The target is the ATP-binding region of a bacterial ATPase domain protein, and the sequence used here may be just one domain of it. The site is a mostly helical surface with an adjoining loop, faced by a helical minibinder of 68 residues.

Target sequence: MSVDTFRVAARVERLAEAIAFVEDKATHFGLGPNKRFGLTLALEEAFVNICHHAYPDGQGEAELACDGDGDAFVLEIVDSGVPFDLLSLPEPDRASNISERAVGGLGVHFIRTFADSVRYHREGGRNILRITFNRG

Starting binder: QNLRALFSERDVARFERLGRMFHDAGYLDPDNPDFVQAKNALTAGRTDEYTEAKRRLRDELIAEVRAQ

In silico complex, binder last:
Amino acid sequence: MSVDTFRVAARVERLAEAIAFVEDKATHFGLGPNKRFGLTLALEEAFVNICHHAYPDGQGEAELACDGDGDAFVLEIVDSGVPFDLLSLPEPDRASNISERAVGGLGVHFIRTFADSVRYHREGGRNILRITFNRG
Amino acid sequence: QNLRALFSERDVARFERLGRMFHDAGYLDPDNPDFVQAKNALTAGRTDEYTEAKRRLRDELIAEVRAQ
């Protein structure tokens, strides 16, 4: 068990590098193929969201941390951008923002459906998304 | 202005990337009618049509992943 980290510029063209890092760790952990697909999908949605929303000035980084904890593979995706809870995107708001939310949220729905656990919190100026996949 | 353009282009790009991921994994035929309809509706800004096609596609993809 070790925590491996990967820091990368928050730019969509760097997504392939992020996927390669996480896929390598998930494979060594022994995550099954459907769980690895769900993991990669979650990573893409979260990373692309950071690229588009976290840094309005277009500059910043994402940090990916992978850890195996018993029967669980844990991915943390961290940025230091503006506060943004990815998990709130798919919920329609009856009062406002309904058209914007009606266009988005499909990826977040898949994250919630395929991951065993997903949590967001904001701490010390950082957005932290933690996504857990149980082995099997 | 730039935000409005980014939402349209980003939404289409994100939708296409999701479709490619499912396709490459063997869960989605790129000629799937709901996928094609959702992509065209999103590109054209037809929100109601996109929402309905997206909902159908979402349910199909979840079922496909779970079946394999």

None of these binders has been made or assayed, so every structure and every effect on binding is a computed prediction.

At the start, the binder's first helix lies along target F37, L41, E44 and E45, and its third helix covers target L106, H109, F110, T113 and F114. Each design makes one replacement in the binder and is compared with the best design so far.

The first design is L61->I, where the third-helix leucine packs against target F110. It is strongly disfavored by the calculation, and no reliable binding pose emerges. Isoleucine is equally greasy but branches next to the backbone, which may suit the helix or its packing less well.

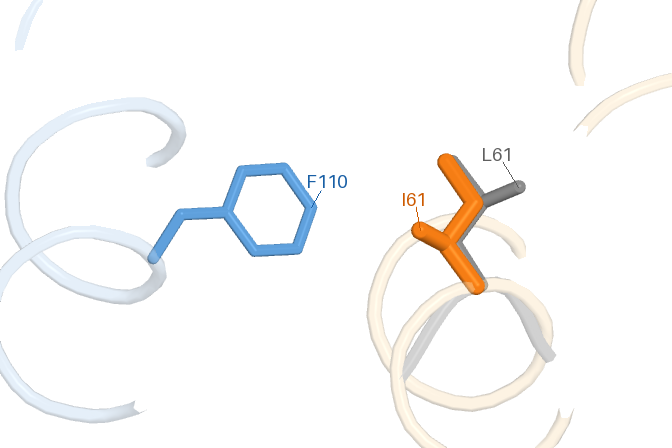
L61->I beside target F110, with the old side chain in gray, the new one in orange and target residues in blue. Dashes in these pictures mark polar contacts in a single prediction; the discussion ignores those that don't recur across predictions.

R10->N replaces a first-helix arginine that rests against target H52. Predicted binding is weaker. The model cannot place this variant with confidence; asparagine may simply be too short to reach the histidine.

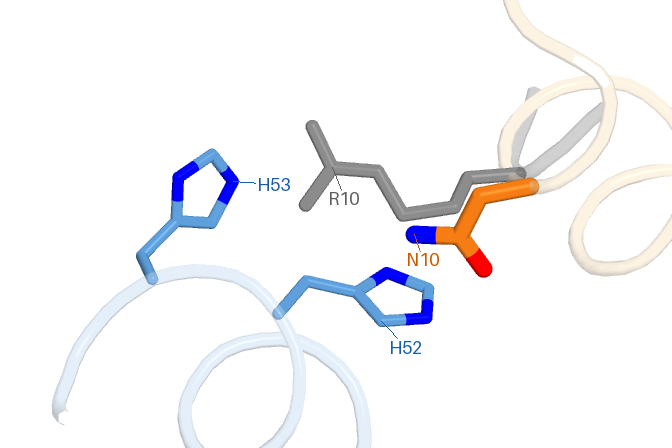
R10->N laid onto the earlier design's pose, with target H52 and H53.

R10->Y exchanges the same arginine, with its contact to target H52, for an aromatic ring. This is expected to hurt, and the pose is again uncertain. Since both a small amide and a large ring fall short, arginine's flexible reach or its charge may be what matters.

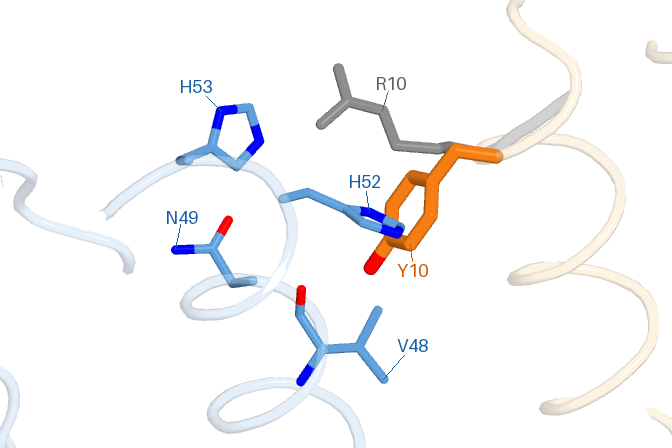
R10->Y laid onto the earlier design's pose, with target V48, N49, H52 and H53.

K54->Q alters a third-helix lysine that hydrogen-bonds to the backbone of target A102 and lies against target L106. The calculation favors it, and it becomes the best design so far. Q54 only grazes target P92 and L106. Elsewhere, binder D11 meets target S99 and binder T47 meets target I98, while binder L61 eases away from target F110. A shorter, neutral side chain may let the binder settle against the target's loop, so the benefit could be indirect.

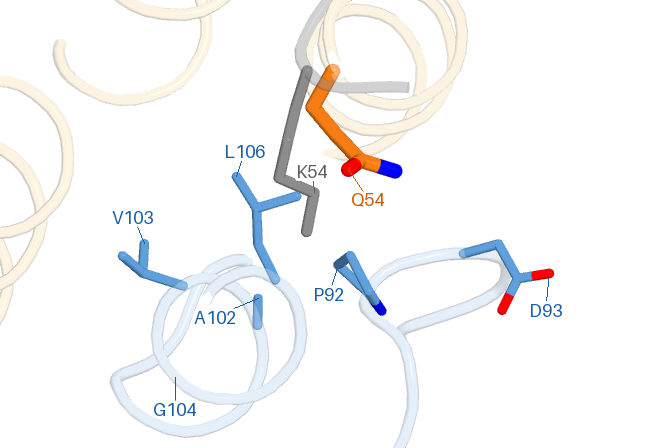
K54->Q among target P92, D93, A102, V103, G104 and L106.

With Q54 in place, R14->H changes a first-helix arginine that forms a salt bridge with target E45 and touches target V103. Predicted binding is much stronger, and H14 is carried forward with Q54. The histidine hydrogen-bonds to target E45 and packs against both that residue and V103. Binder F15 now reaches target V103, and binder R17 and R58 gain salt bridges to target E45 and D93, respectively, although binder D11 leaves target S99. The compact ring probably satisfies the glutamate while leaving room for its neighbors to engage.

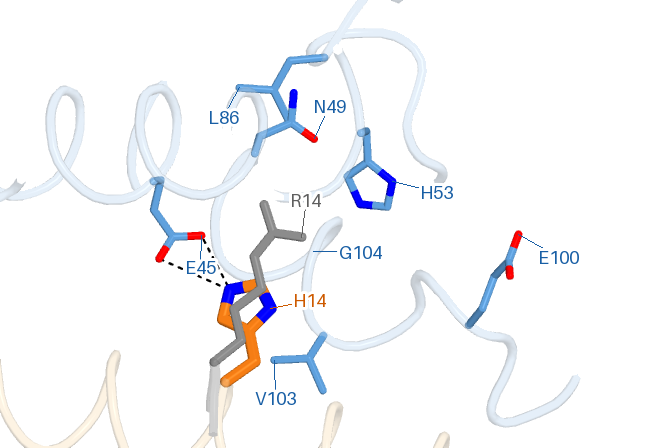
R14->H with target E45, N49, H53, L86, E100, V103 and G104.

Q54->F replaces the glutamine, which now brushes target P92, D93 and L106. It is expected to hurt considerably. The phenylalanine does pack on target P92 and L106, and binder R55 pairs with target D93, but binder R17 loses its salt bridge to target E45. The ring may shift the binder at a cost to the first helix. As with lysine, more contact at position 54 does not make a better design.

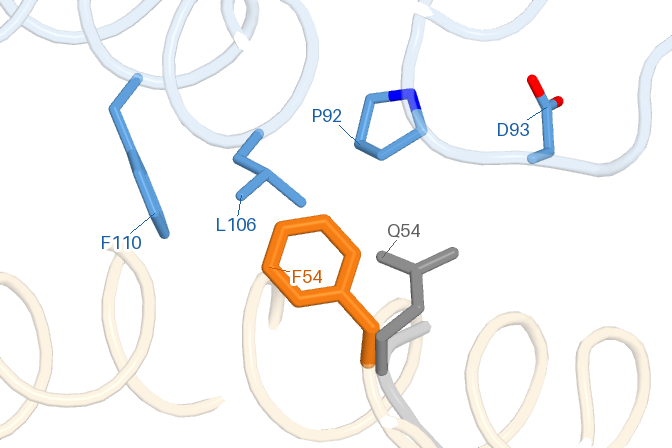
Q54->F with target P92, D93, L106 and F110.

T47->G removes a third-helix side chain that sits against I98 in the target's loop. The calculation strongly disfavors it and finds no dependable pose. Glycine offers the isoleucine no side chain to pack against, and its flexibility may also loosen the helix.

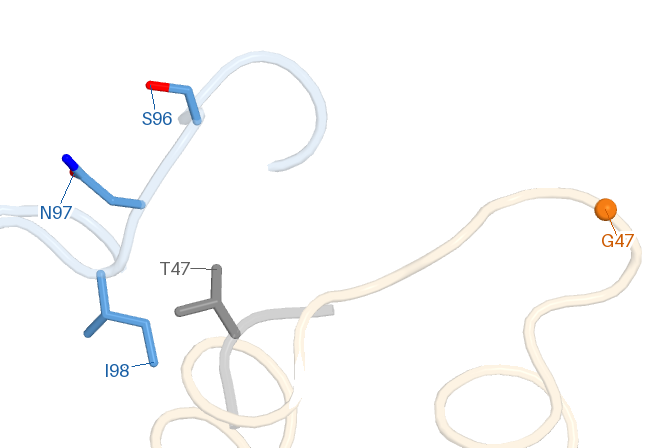
T47->G laid onto the earlier design's pose, with target S96, N97 and I98.

L61->K revisits the leucine, by now only lightly in contact with target F110. Predicted binding is far weaker, with no trustworthy placement. So faint a contact does not explain the loss. Taken with the isoleucine result, it suggests that leucine's shape and hydrophobicity support the binder's own packing.

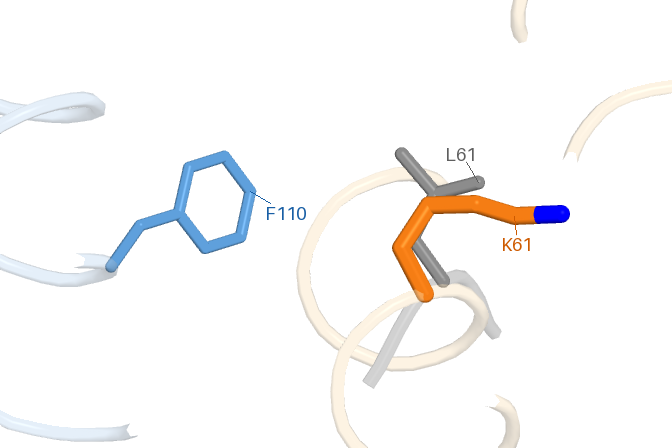
L61->K beside target F110.

Y50->D puts an acid in place of a third-helix tyrosine that skims target V103 and L106. This is expected to hurt badly, and the binding mode is unresolved. A short, charged group is probably a poor substitute for a broad ring beside two nonpolar residues.

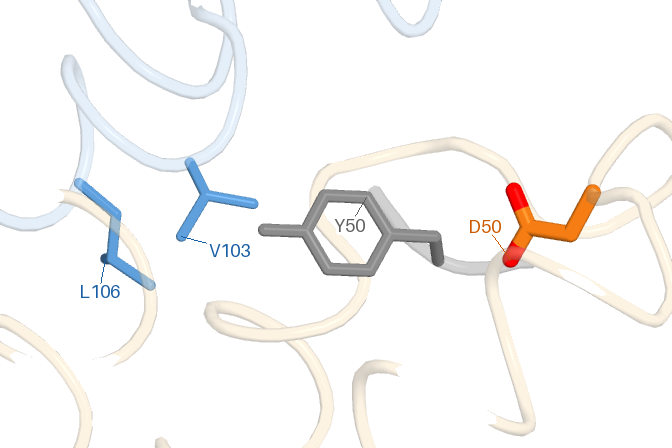
Y50->D laid onto the earlier design's pose, with target V103 and L106.

R58->E reverses the charge of a third-helix arginine that lies across target P92, L106, H109 and F110 and forms a salt bridge with target D93. It is disfavored by the calculation. The glutamate still packs on target L106, H109 and F110 and adds a hydrogen bond to H109, while binder Y50 meets target A102. The contacts with target P92 and D93 are gone, however, and these likely outweigh the gains.

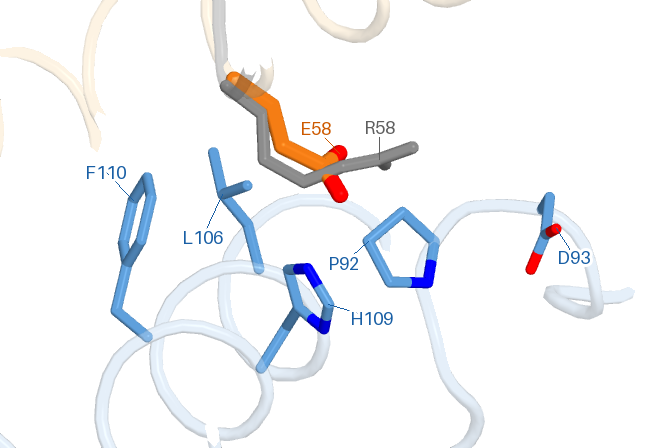
R58->E with target P92, D93, L106, H109 and F110.

M21->L swaps a first-helix methionine that rests on target L41 and E44. Predicted binding is essentially unchanged, and the best design so far keeps M21. Leucine touches the same two residues, which suggests that either medium-sized hydrophobic side chain can fill this space.

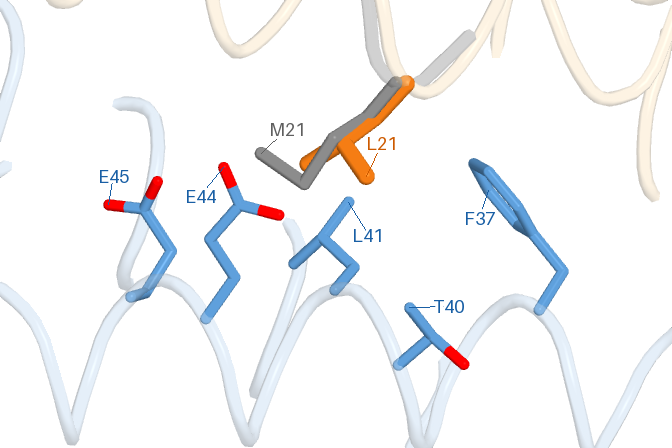
M21->L with target F37, T40, L41, E44 and E45.

H14->Y enlarges the ring that hydrogen-bonds to target E45 and packs against it and target V103. The calculation disfavors this heavily and gives no convincing pose. Tyrosine can donate a hydrogen bond too, but from farther out. Histidine's advantage over both arginine and tyrosine points to a space that suits a short polar side chain.

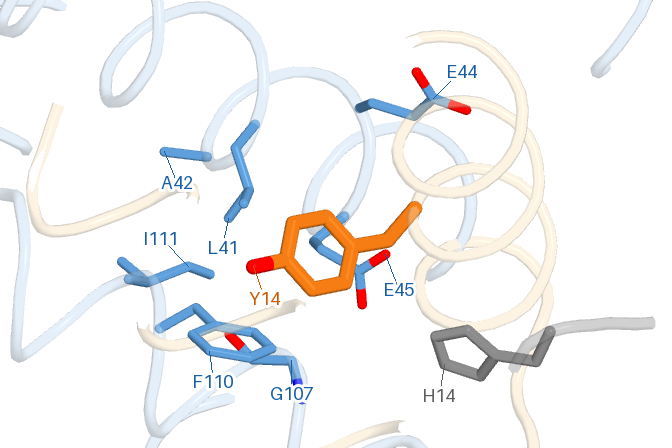
H14->Y laid onto the earlier design's pose, with target L41, A42, E44, E45, G107, F110 and I111.

F22->V shrinks a first-helix phenylalanine nestled among target F37, L41, F110 and F114. Predicted binding drops sharply, and the model settles on no clear pose. Valine remains hydrophobic but is probably too small to span a patch formed by two target helices.

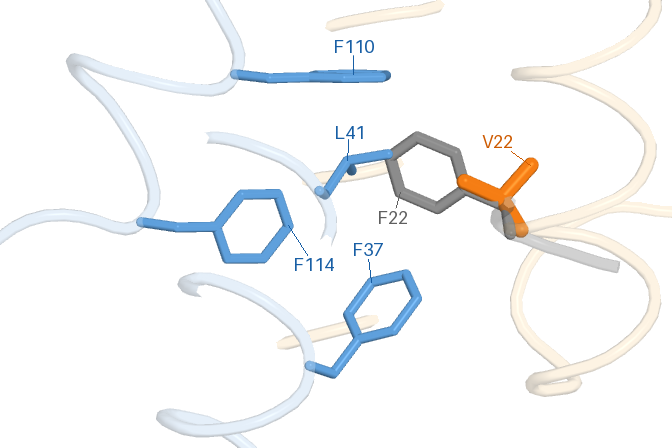
F22->V with target F37, L41, F110 and F114.

R46->W changes an arginine in the loop before the binder's third helix, where it makes glancing contact with target I98. It is strongly disfavored by the calculation, with no reliable pose. That small contact does not account for the result, though a bulky, rigid ring might crowd the facing loops.

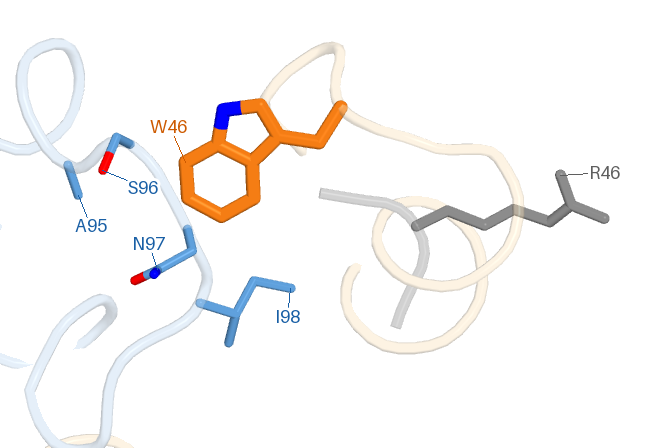
R46->W laid onto the earlier design's pose, with target A95, S96, N97 and I98.

R58->L puts a purely hydrophobic residue in place of the arginine that pairs with target D93 and covers target P92, L106, H109 and F110. The replacement is expected to hurt greatly, and its pose is uncertain. Like glutamate, leucine cannot pair with the aspartate, and it also lacks a polar tip for target H109, which may explain the larger loss.

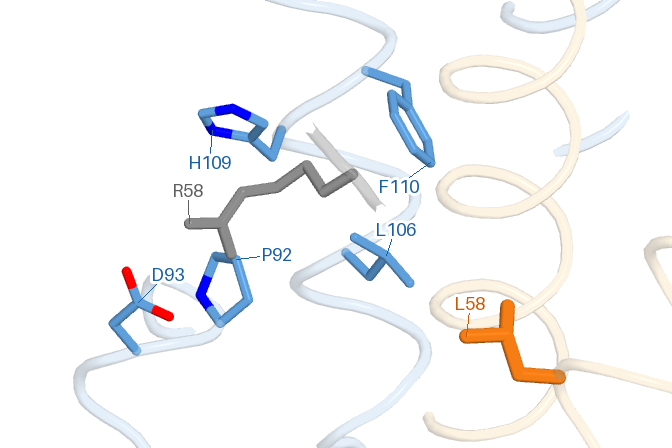
R58->L laid onto the earlier design's pose, with target P92, D93, L106, H109 and F110.

Y50->L tries an aliphatic side chain for the tyrosine at the edge of target V103 and L106. Predicted binding is much weaker, and the variant cannot be placed confidently. With aspartate also disfavored, hydrophobicity alone seems insufficient. The tyrosine's light contacts leave the reason open, but its ring may brace the binder's helices.

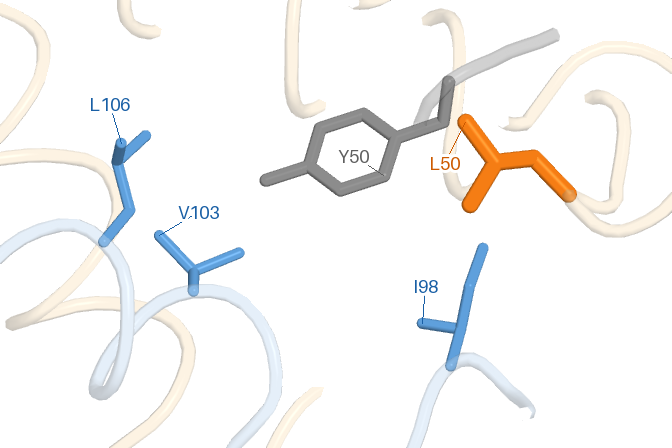
Y50->L laid onto the earlier design's pose, with target I98, V103 and L106.

F22->Q puts an amide where the phenylalanine meets target F37, L41, F110 and F114. The calculation strongly disfavors it, leaving no credible pose. These side chains offer glutamine no good hydrogen-bonding partner, and together with valine the result suggests a need for both bulk and nonpolar character.

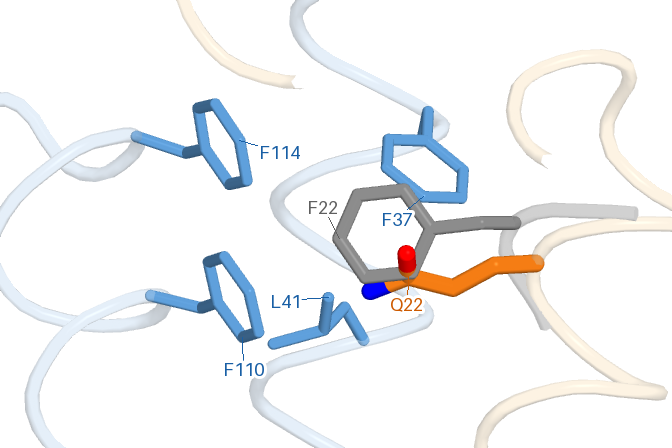
F22->Q laid onto the earlier design's pose, with target F37, L41, F110 and F114.

The best design overall is K54->Q + R14->H. Its predicted binding is much stronger than that of the starting binder, and its interface is modelled with confidence.

Final binder: QNLRALFSERDVAHFERLGRMFHDAGYLDPDNPDFVQAKNALTAGRTDEYTEAQRRLRDELIAEVRAQ

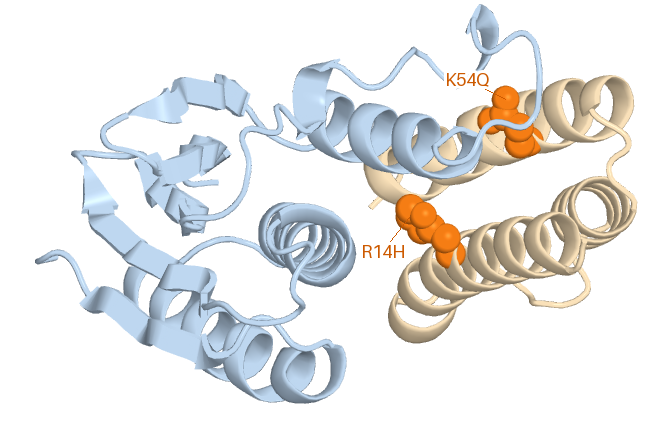
The final complex, with the target in pale blue, the binder in pale orange and the side chains of K54->Q + R14->H as orange spheres.

For this target, the predictions favor a hydrophobic center flanked by well-matched polar contacts. Binder position 22 needs a large nonpolar side chain such as phenylalanine against target F37, L41, F110 and F114, while position 21 accepts methionine or leucine. Binder F15, L18, A25, Y27, L42, I62 and V65 extend the modelled packing, although none was varied.

Target E45 is best served by a compact histidine at binder position 14, with binder R17 and R20 supplying salt bridges to the target's E44 and E45 pair. At binder position 58, arginine is favored, its long chain covering target L106, H109 and F110 and its charge meeting target D93. Position 54 does best with a modest, neutral glutamine, and binder T47 is worth keeping against target I98.

The calculations argue against large aromatic rings at binder positions 10, 14, 46 and 54, small or polar residues at 22, glycine at 47, and loss of the positive charge at 58. They also favor retaining binder R46, Y50 and L61, which hardly touch the target yet tolerate none of the replacements tried.